# Swapping side chains in a nanobody against a ubiquinol-cytochrome c chaperone domain-containing protein

The target, a ubiquinol-cytochrome c chaperone domain-containing protein: MFLDRWLKPRPAKLAGAKLYASAVGQARSAAFYRDYGVRDSLEGRFELFSLHVIFLVERLKGQGEAAAEASQAVFDAYVKGLDDAFREIGVSDTAVGKKMKKLAGAFYGRLKAYDDAIGGLPETTATREFIARTALEERSEGDAAALTTYVIKVREALAAQPLDALLQGDVTWPNP

The starting nanobody, numbered sequentially along its chain: EVQLVESGGGLVQAGGSLRLSCVASGITISNRIMAWYRQPPGNERDWVATISPRYTLYADSVKGRFTVSRDNAKNTLYLQMNSLEPEDTATYYCWDFRKYIWGQGTLVTVSS

Nothing here is measured: all structures and changes in binding are a model's predictions.

## Round 1

What happens when the nanobody's CDR3 takes the swap Tyr100 to Leu?

Predicted affinity is far lower than for the starting design, which remains the template, the best design so far. Tyr100 lies against the target's Val57, Lys61, Leu111 and Asp115, and hydrogen-bonds to Asp115. The variant has no reliable pose, but leucine, though hydrophobic, probably cannot cover as much surface as the ring.

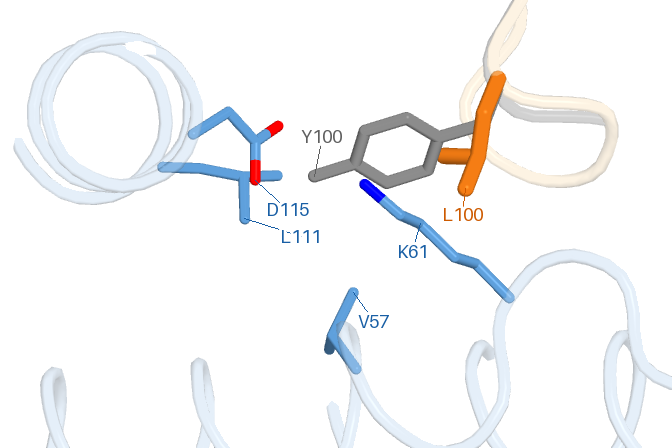
Tyr100 to Leu overlaid on the template's pose near Val57, Lys61, Leu111 and Asp115, with the old side chain gray, the new one orange and target residues blue. Only one of the repeated predictions is pictured each time, with dashes for its possible hydrogen bonds; the text follows the consensus of the predictions, so the two can differ.

## Round 2

How does Thr50 to Glu, in CDR2, fare?

It ranks far worse and is dropped. The small, neutral Thr50 rests against the target's Tyr108. The model cannot place the variant with confidence; a longer, charged side chain may crowd that ring and be costly to bury.

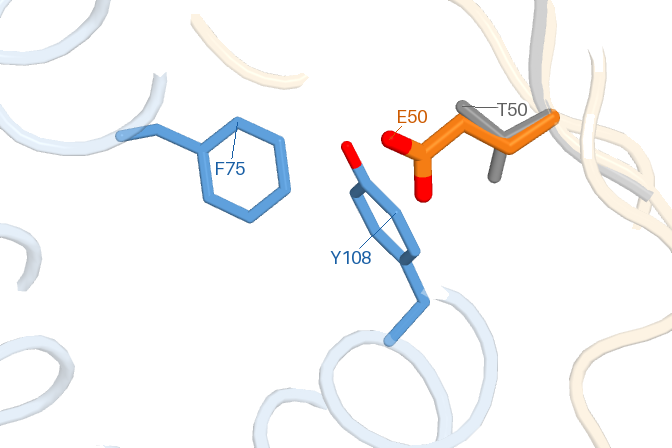
Thr50 to Glu overlaid on the template's pose, with the target's Phe75 and Tyr108.

## Round 3

What does Phe97 to Leu do in CDR3?

The variant ranks worse, so Phe97 stays. Its ring contacts the target's helical residues Val57, Ser71 and Gln72. Leucine is also nonpolar, but smaller and not flat, and may fill this space less well. Its pose is too uncertain to tell.

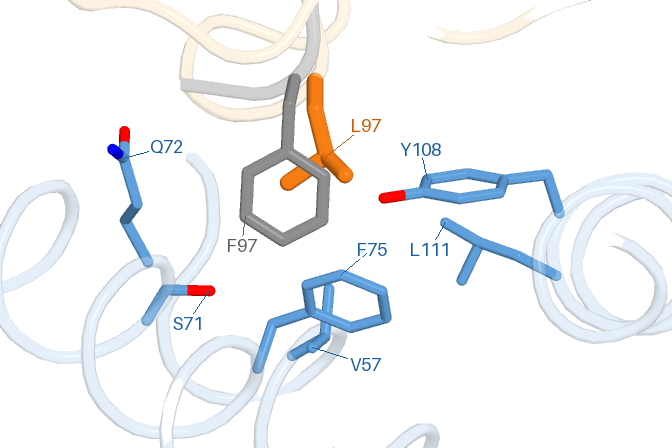
Phe97 to Leu overlaid on the template's pose, among target residues including Val57, Ser71 and Gln72.

## Round 4

What follows from Tyr100 to Ser in CDR3?

Predicted affinity is much lower, and the template stands. Serine keeps a hydroxyl but is probably too short either to reach the target's Asp115 or to cover Val57, Lys61 and Leu111 as tyrosine does. No dependable pose emerges.

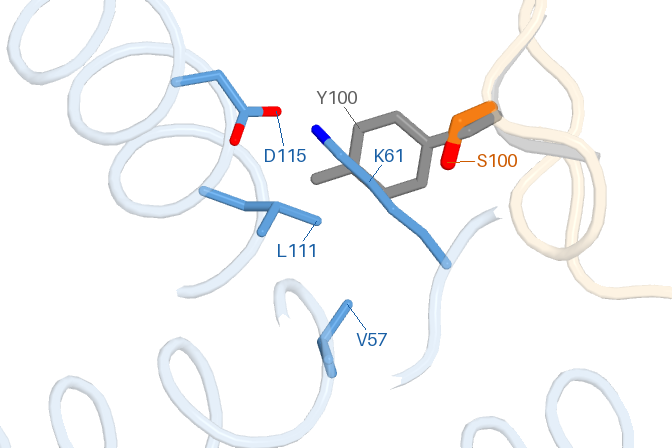
Tyr100 to Ser overlaid on the template's pose, with the target's Val57, Lys61, Leu111 and Asp115.

## Round 5

How does the design respond to Tyr55 to Arg in CDR2?

It ranks worse, and the swap is discarded. Tyr55 only grazes the target's Phe75 and Val79, which does little to explain the loss. A charge may be unwelcome beside these nonpolar residues, though the variant's pose is unresolved.

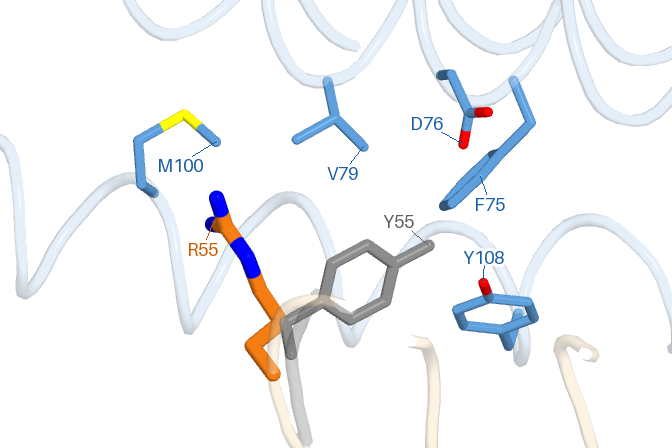
Tyr55 to Arg, with target residues including Phe75, Asp76 and Val79.

## Round 6

What is the effect of Phe97 to Tyr in CDR3?

This ranks far worse than the template, which keeps Phe97. The swap adds only a hydroxyl to the ring that meets the target's Val57, Ser71 and Gln72, yet the model no longer settles on a pose. Taken with round 3, this suggests a snug site that suits a plain aromatic ring and has no room for a polar tip.

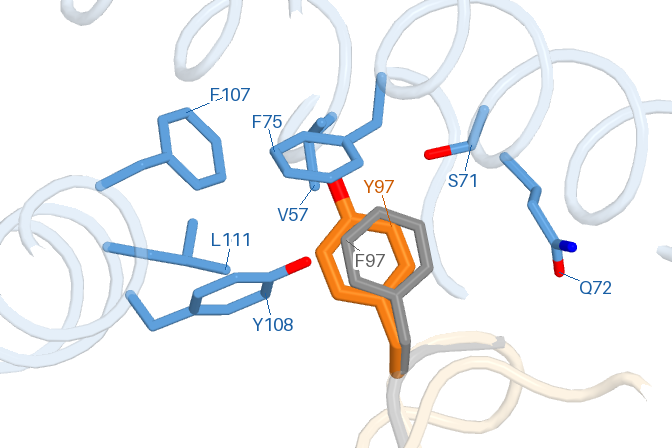
Phe97 to Tyr overlaid on the template's pose, among target residues including Val57, Ser71, Gln72 and Leu111.

## Round 7

Where does Arg54 to His, in CDR2, leave the design?

Its predicted affinity is far lower, so arginine is retained. Arg54 lies against the target's Asp76 and forms a salt bridge with it. Histidine is shorter and mostly uncharged at neutral pH, so it probably cannot keep that pairing. The variant lacks a trustworthy pose.

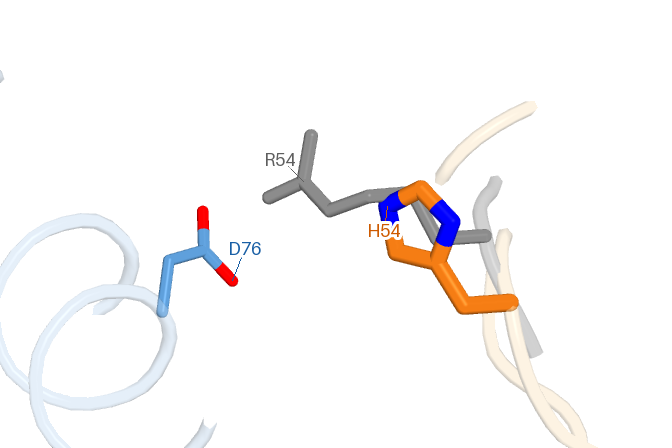
Arg54 to His, with the target's Asp76.

## Round 8

What comes of Tyr100 to Trp in CDR3?

Predicted affinity is higher, and this variant becomes the template. Trp100 touches the same target residues as tyrosine: Val57, Lys61, Leu111 and Asp115. The hydrogen bond to Asp115 disappears, while the nanobody's Arg98 gains one to the target's Gln72. Broad aromatic coverage seems to matter more here than the hydroxyl, which also fits the leucine and serine results.

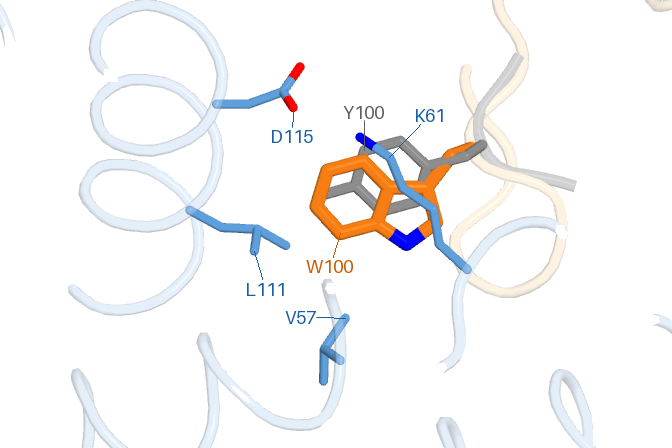
Tyr100 to Trp, with the target's Val57, Lys61, Leu111 and Asp115.

## Round 9

How does Trp100 to Asp compare at the same CDR3 position?

It ranks far worse, and Trp100 stays. Aspartate gives up the ring that covers the target's Val57, Lys61, Leu111 and Asp115. It could in principle pair with Lys61, but would also bring negative charge near Asp115. With no reliable pose to inspect, lost coverage is the simplest inference.

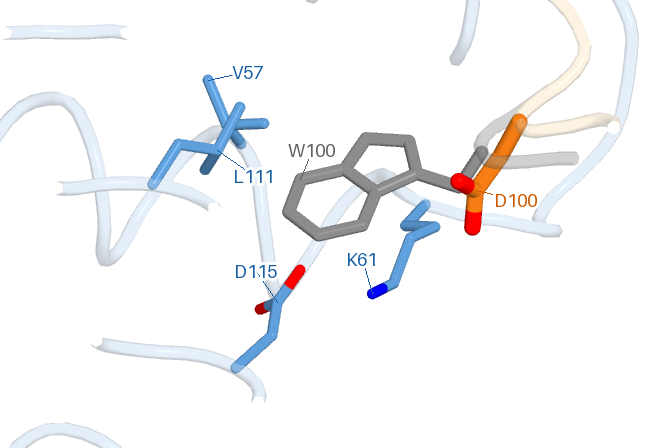
Trp100 to Asp, with the target's Val57, Lys61, Leu111 and Asp115.

## Round 10

What does Leu57 to Ile bring to CDR2?

The result is a lower predicted affinity and an unchanged template. Both side chains touch the target's helical residues Lys101, Ala104 and Tyr108, so the contacts do not explain the difference. Isoleucine branches closer to the backbone and may fit this surface less comfortably.

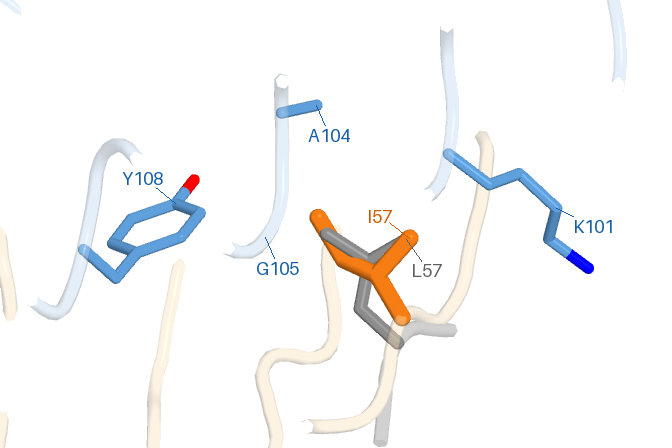
Leu57 to Ile, with the target's Lys101, Ala104, Gly105 and Tyr108.

## Round 11

What happens with Lys99 to Tyr in CDR3?

The variant ranks far better and takes over as the template. Lys99 forms a salt bridge with the target's Glu65, whereas Tyr99 lies against Gly62, whose lack of a side chain can let a ring approach closely.

Other nanobody contacts shift too. Arg98 trades its hydrogen bond to the target's Gln72 for one between its backbone and that of Gly62. Ile33 gains a backbone hydrogen bond to Gln72, Leu57 replaces Ile33 against the target's Phe75, and Phe97 loses touch with Gln72. The gain may reflect this wider resettling as well as the ring itself.

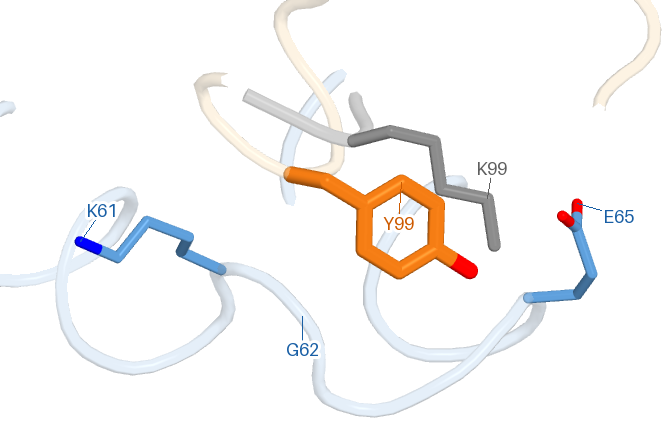
Lys99 to Tyr, with the target's Lys61, Gly62 and Glu65.

## Round 12

How does Arg32 to Leu play out in CDR1?

Predicted affinity is much lower, so the swap is not kept. Arg32 forms salt bridges with the target's Glu65 and Glu69, while Leu32 makes no lasting contact. The nanobody's Tyr99 picks up Glu65 and Phe97 regains Gln72, but the backbone hydrogen bonds from round 11 vanish, as does Leu57's contact with the target's Phe75. This acidic patch appears to need a positive partner.

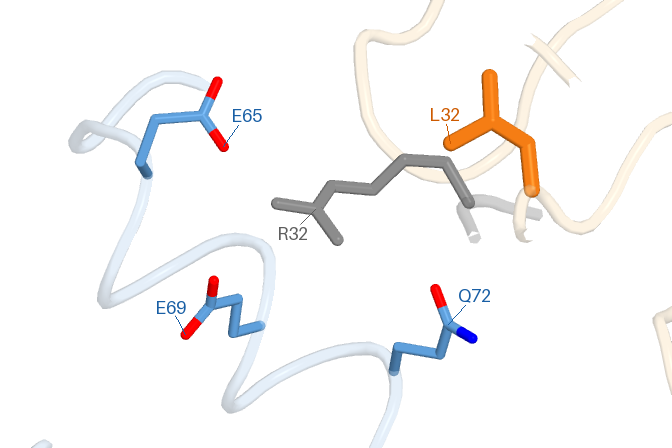
Arg32 to Leu, with the target's Glu65, Glu69 and Gln72.

## Round 13

What is the outcome of Thr50 to Arg in CDR2?

It ranks far worse, leaving Thr50 in place against the target's Tyr108. Arginine can stack on aromatic rings, but no convincing pose appears here. Since glutamate also ranks far worse, the likely trouble is length or buried charge of either sign.

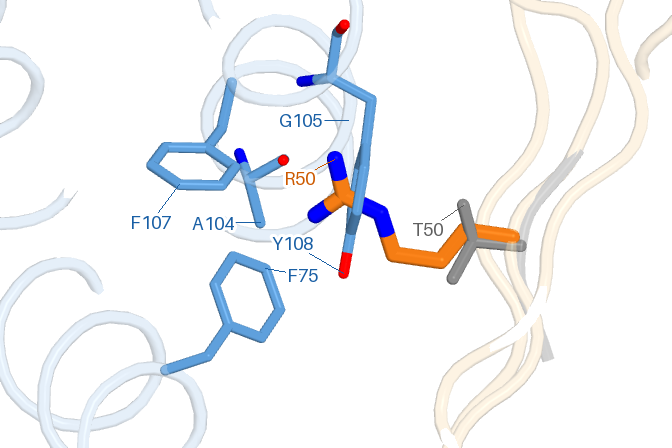
Thr50 to Arg overlaid on the template's pose, among target residues including Phe75, Ala104 and Tyr108.

## Round 14

What does Tyr99 to Phe do in CDR3?

Predicted affinity is far lower, and the template keeps Tyr99. Either ring rests on the target's Gly62. Elsewhere, the nanobody's Phe97 gains contact with the target's Leu111, but Ile33 loses its backbone hydrogen bond to Gln72, and Tyr55 loses both its contact with Phe75 and a hydrogen bond to Asp76.

The hydroxyl seems important, although the template's contacts do not show why. Tyr99 does hydrogen-bond to the target's Glu65 in the round 12 variant, which offers a possible reason.

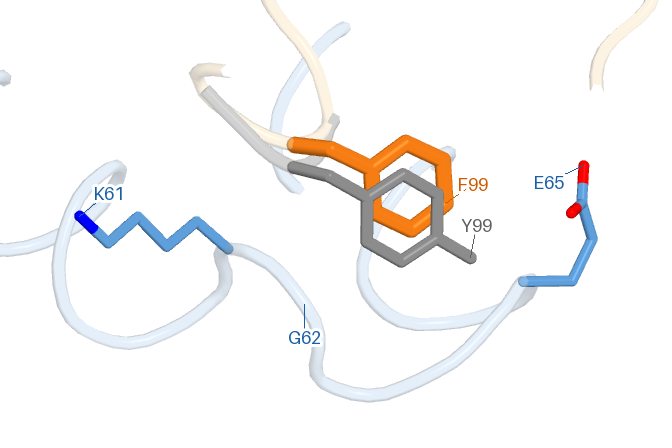
Tyr99 to Phe, with the target's Lys61, Gly62 and Glu65.

## Round 15

How does Arg54 to Leu fare in CDR2?

The design ranks far worse, so Arg54 remains. Leucine still touches the target's Asp76 but cannot form the salt bridge. The nanobody's Ile33 also loses its hydrogen bond to Gln72, and Leu57 its contact with Phe75.

Tyr99 gains a hydrogen bond to the target's Glu65, and like charges no longer meet between nanobody and target at Arg54 and Lys13 or at Glu44 and Asp116. Those benefits apparently fall short. As with histidine, the result points to the value of a long, positive side chain.

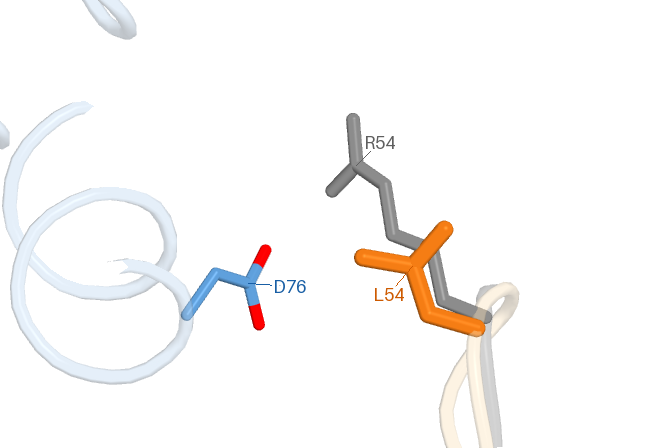
Arg54 to Leu, with the target's Asp76.

## Round 16

What follows from Leu57 to Phe in CDR2?

Predicted affinity is higher, making this the new template. Phe57 meets the same target residues as leucine: Phe75, Lys101, Ala104 and Gly105. The nanobody's Ile33 regains Phe75, while Tyr55 leaves Phe75 and Asp76 to lie against the target's Met100 and Lys101. A larger, flat ring probably fills the surface over the small alanine and glycine better than leucine or isoleucine can.

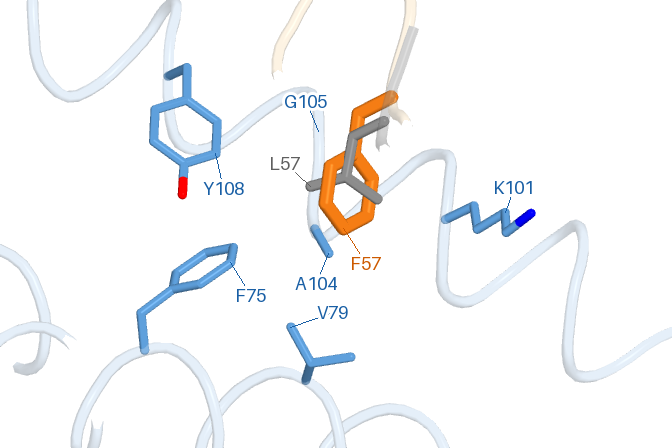
Leu57 to Phe, among target residues including Phe75, Lys101, Ala104 and Gly105.

## What this target wants from a binder

The best design carries Tyr100 to Trp, Lys99 to Tyr and Leu57 to Phe. It ranks far better than the start, and its interface is predicted with confidence.

Its sequence: EVQLVESGGGLVQAGGSLRLSCVASGITISNRIMAWYRQPPGNERDWVATISPRYTFYADSVKGRFTVSRDNAKNTLYLQMNSLEPEDTATYYCWDFRYWIWGQGTLVTVSS

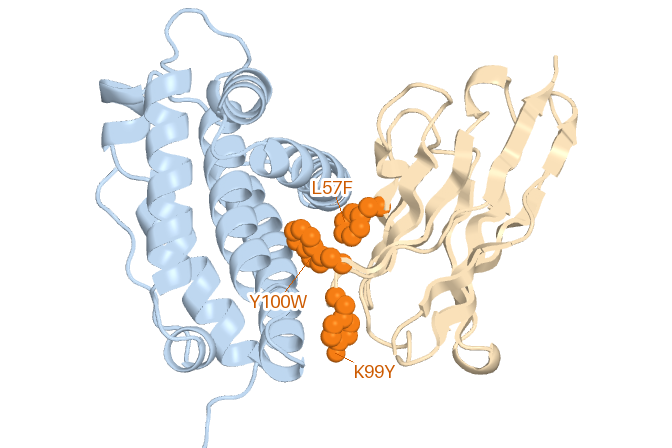
The whole final complex, with the target pale blue, the nanobody pale orange and the side chains that differ from the start as orange spheres.

The predictions favor aromatic side chains on this largely helical surface, with a particular ring for each site. The nanobody's Trp100 covers the target's Val57, Glu58, Lys61, Leu111 and Asp115. Phe97 sits among Val57, Ser71, Gln72 and Tyr108, and Phe57 spans Phe75, Lys101, Ala104 and Gly105. Position 99 prefers tyrosine, which hydrogen-bonds to the target's Glu65 in the final model, and Tyr55 lies against Val79, Met100 and Lys101.

The target's Tyr108 is a hub, contacted also by the nanobody's Ile33, Tyr37, Trp47, Thr50 and Trp95. Of these only Thr50 is varied, and the predictions favor keeping it small and neutral.

Charged pairs complete the modelled interface. The nanobody's Arg32 and Arg98 pair with the target's Glu65, and its untested Asp60 pairs with Lys102. Arginine is also favored at nanobody position 54, although its salt bridge to Asp76 is not seen in the final model.

In the nanobody, the predictions argue against small or aliphatic residues at 100, leucine or tyrosine at 97, lysine or phenylalanine at 99, isoleucine at 57, long charged side chains at 50, arginine at 55, and removing the positive charge at 32 or 54.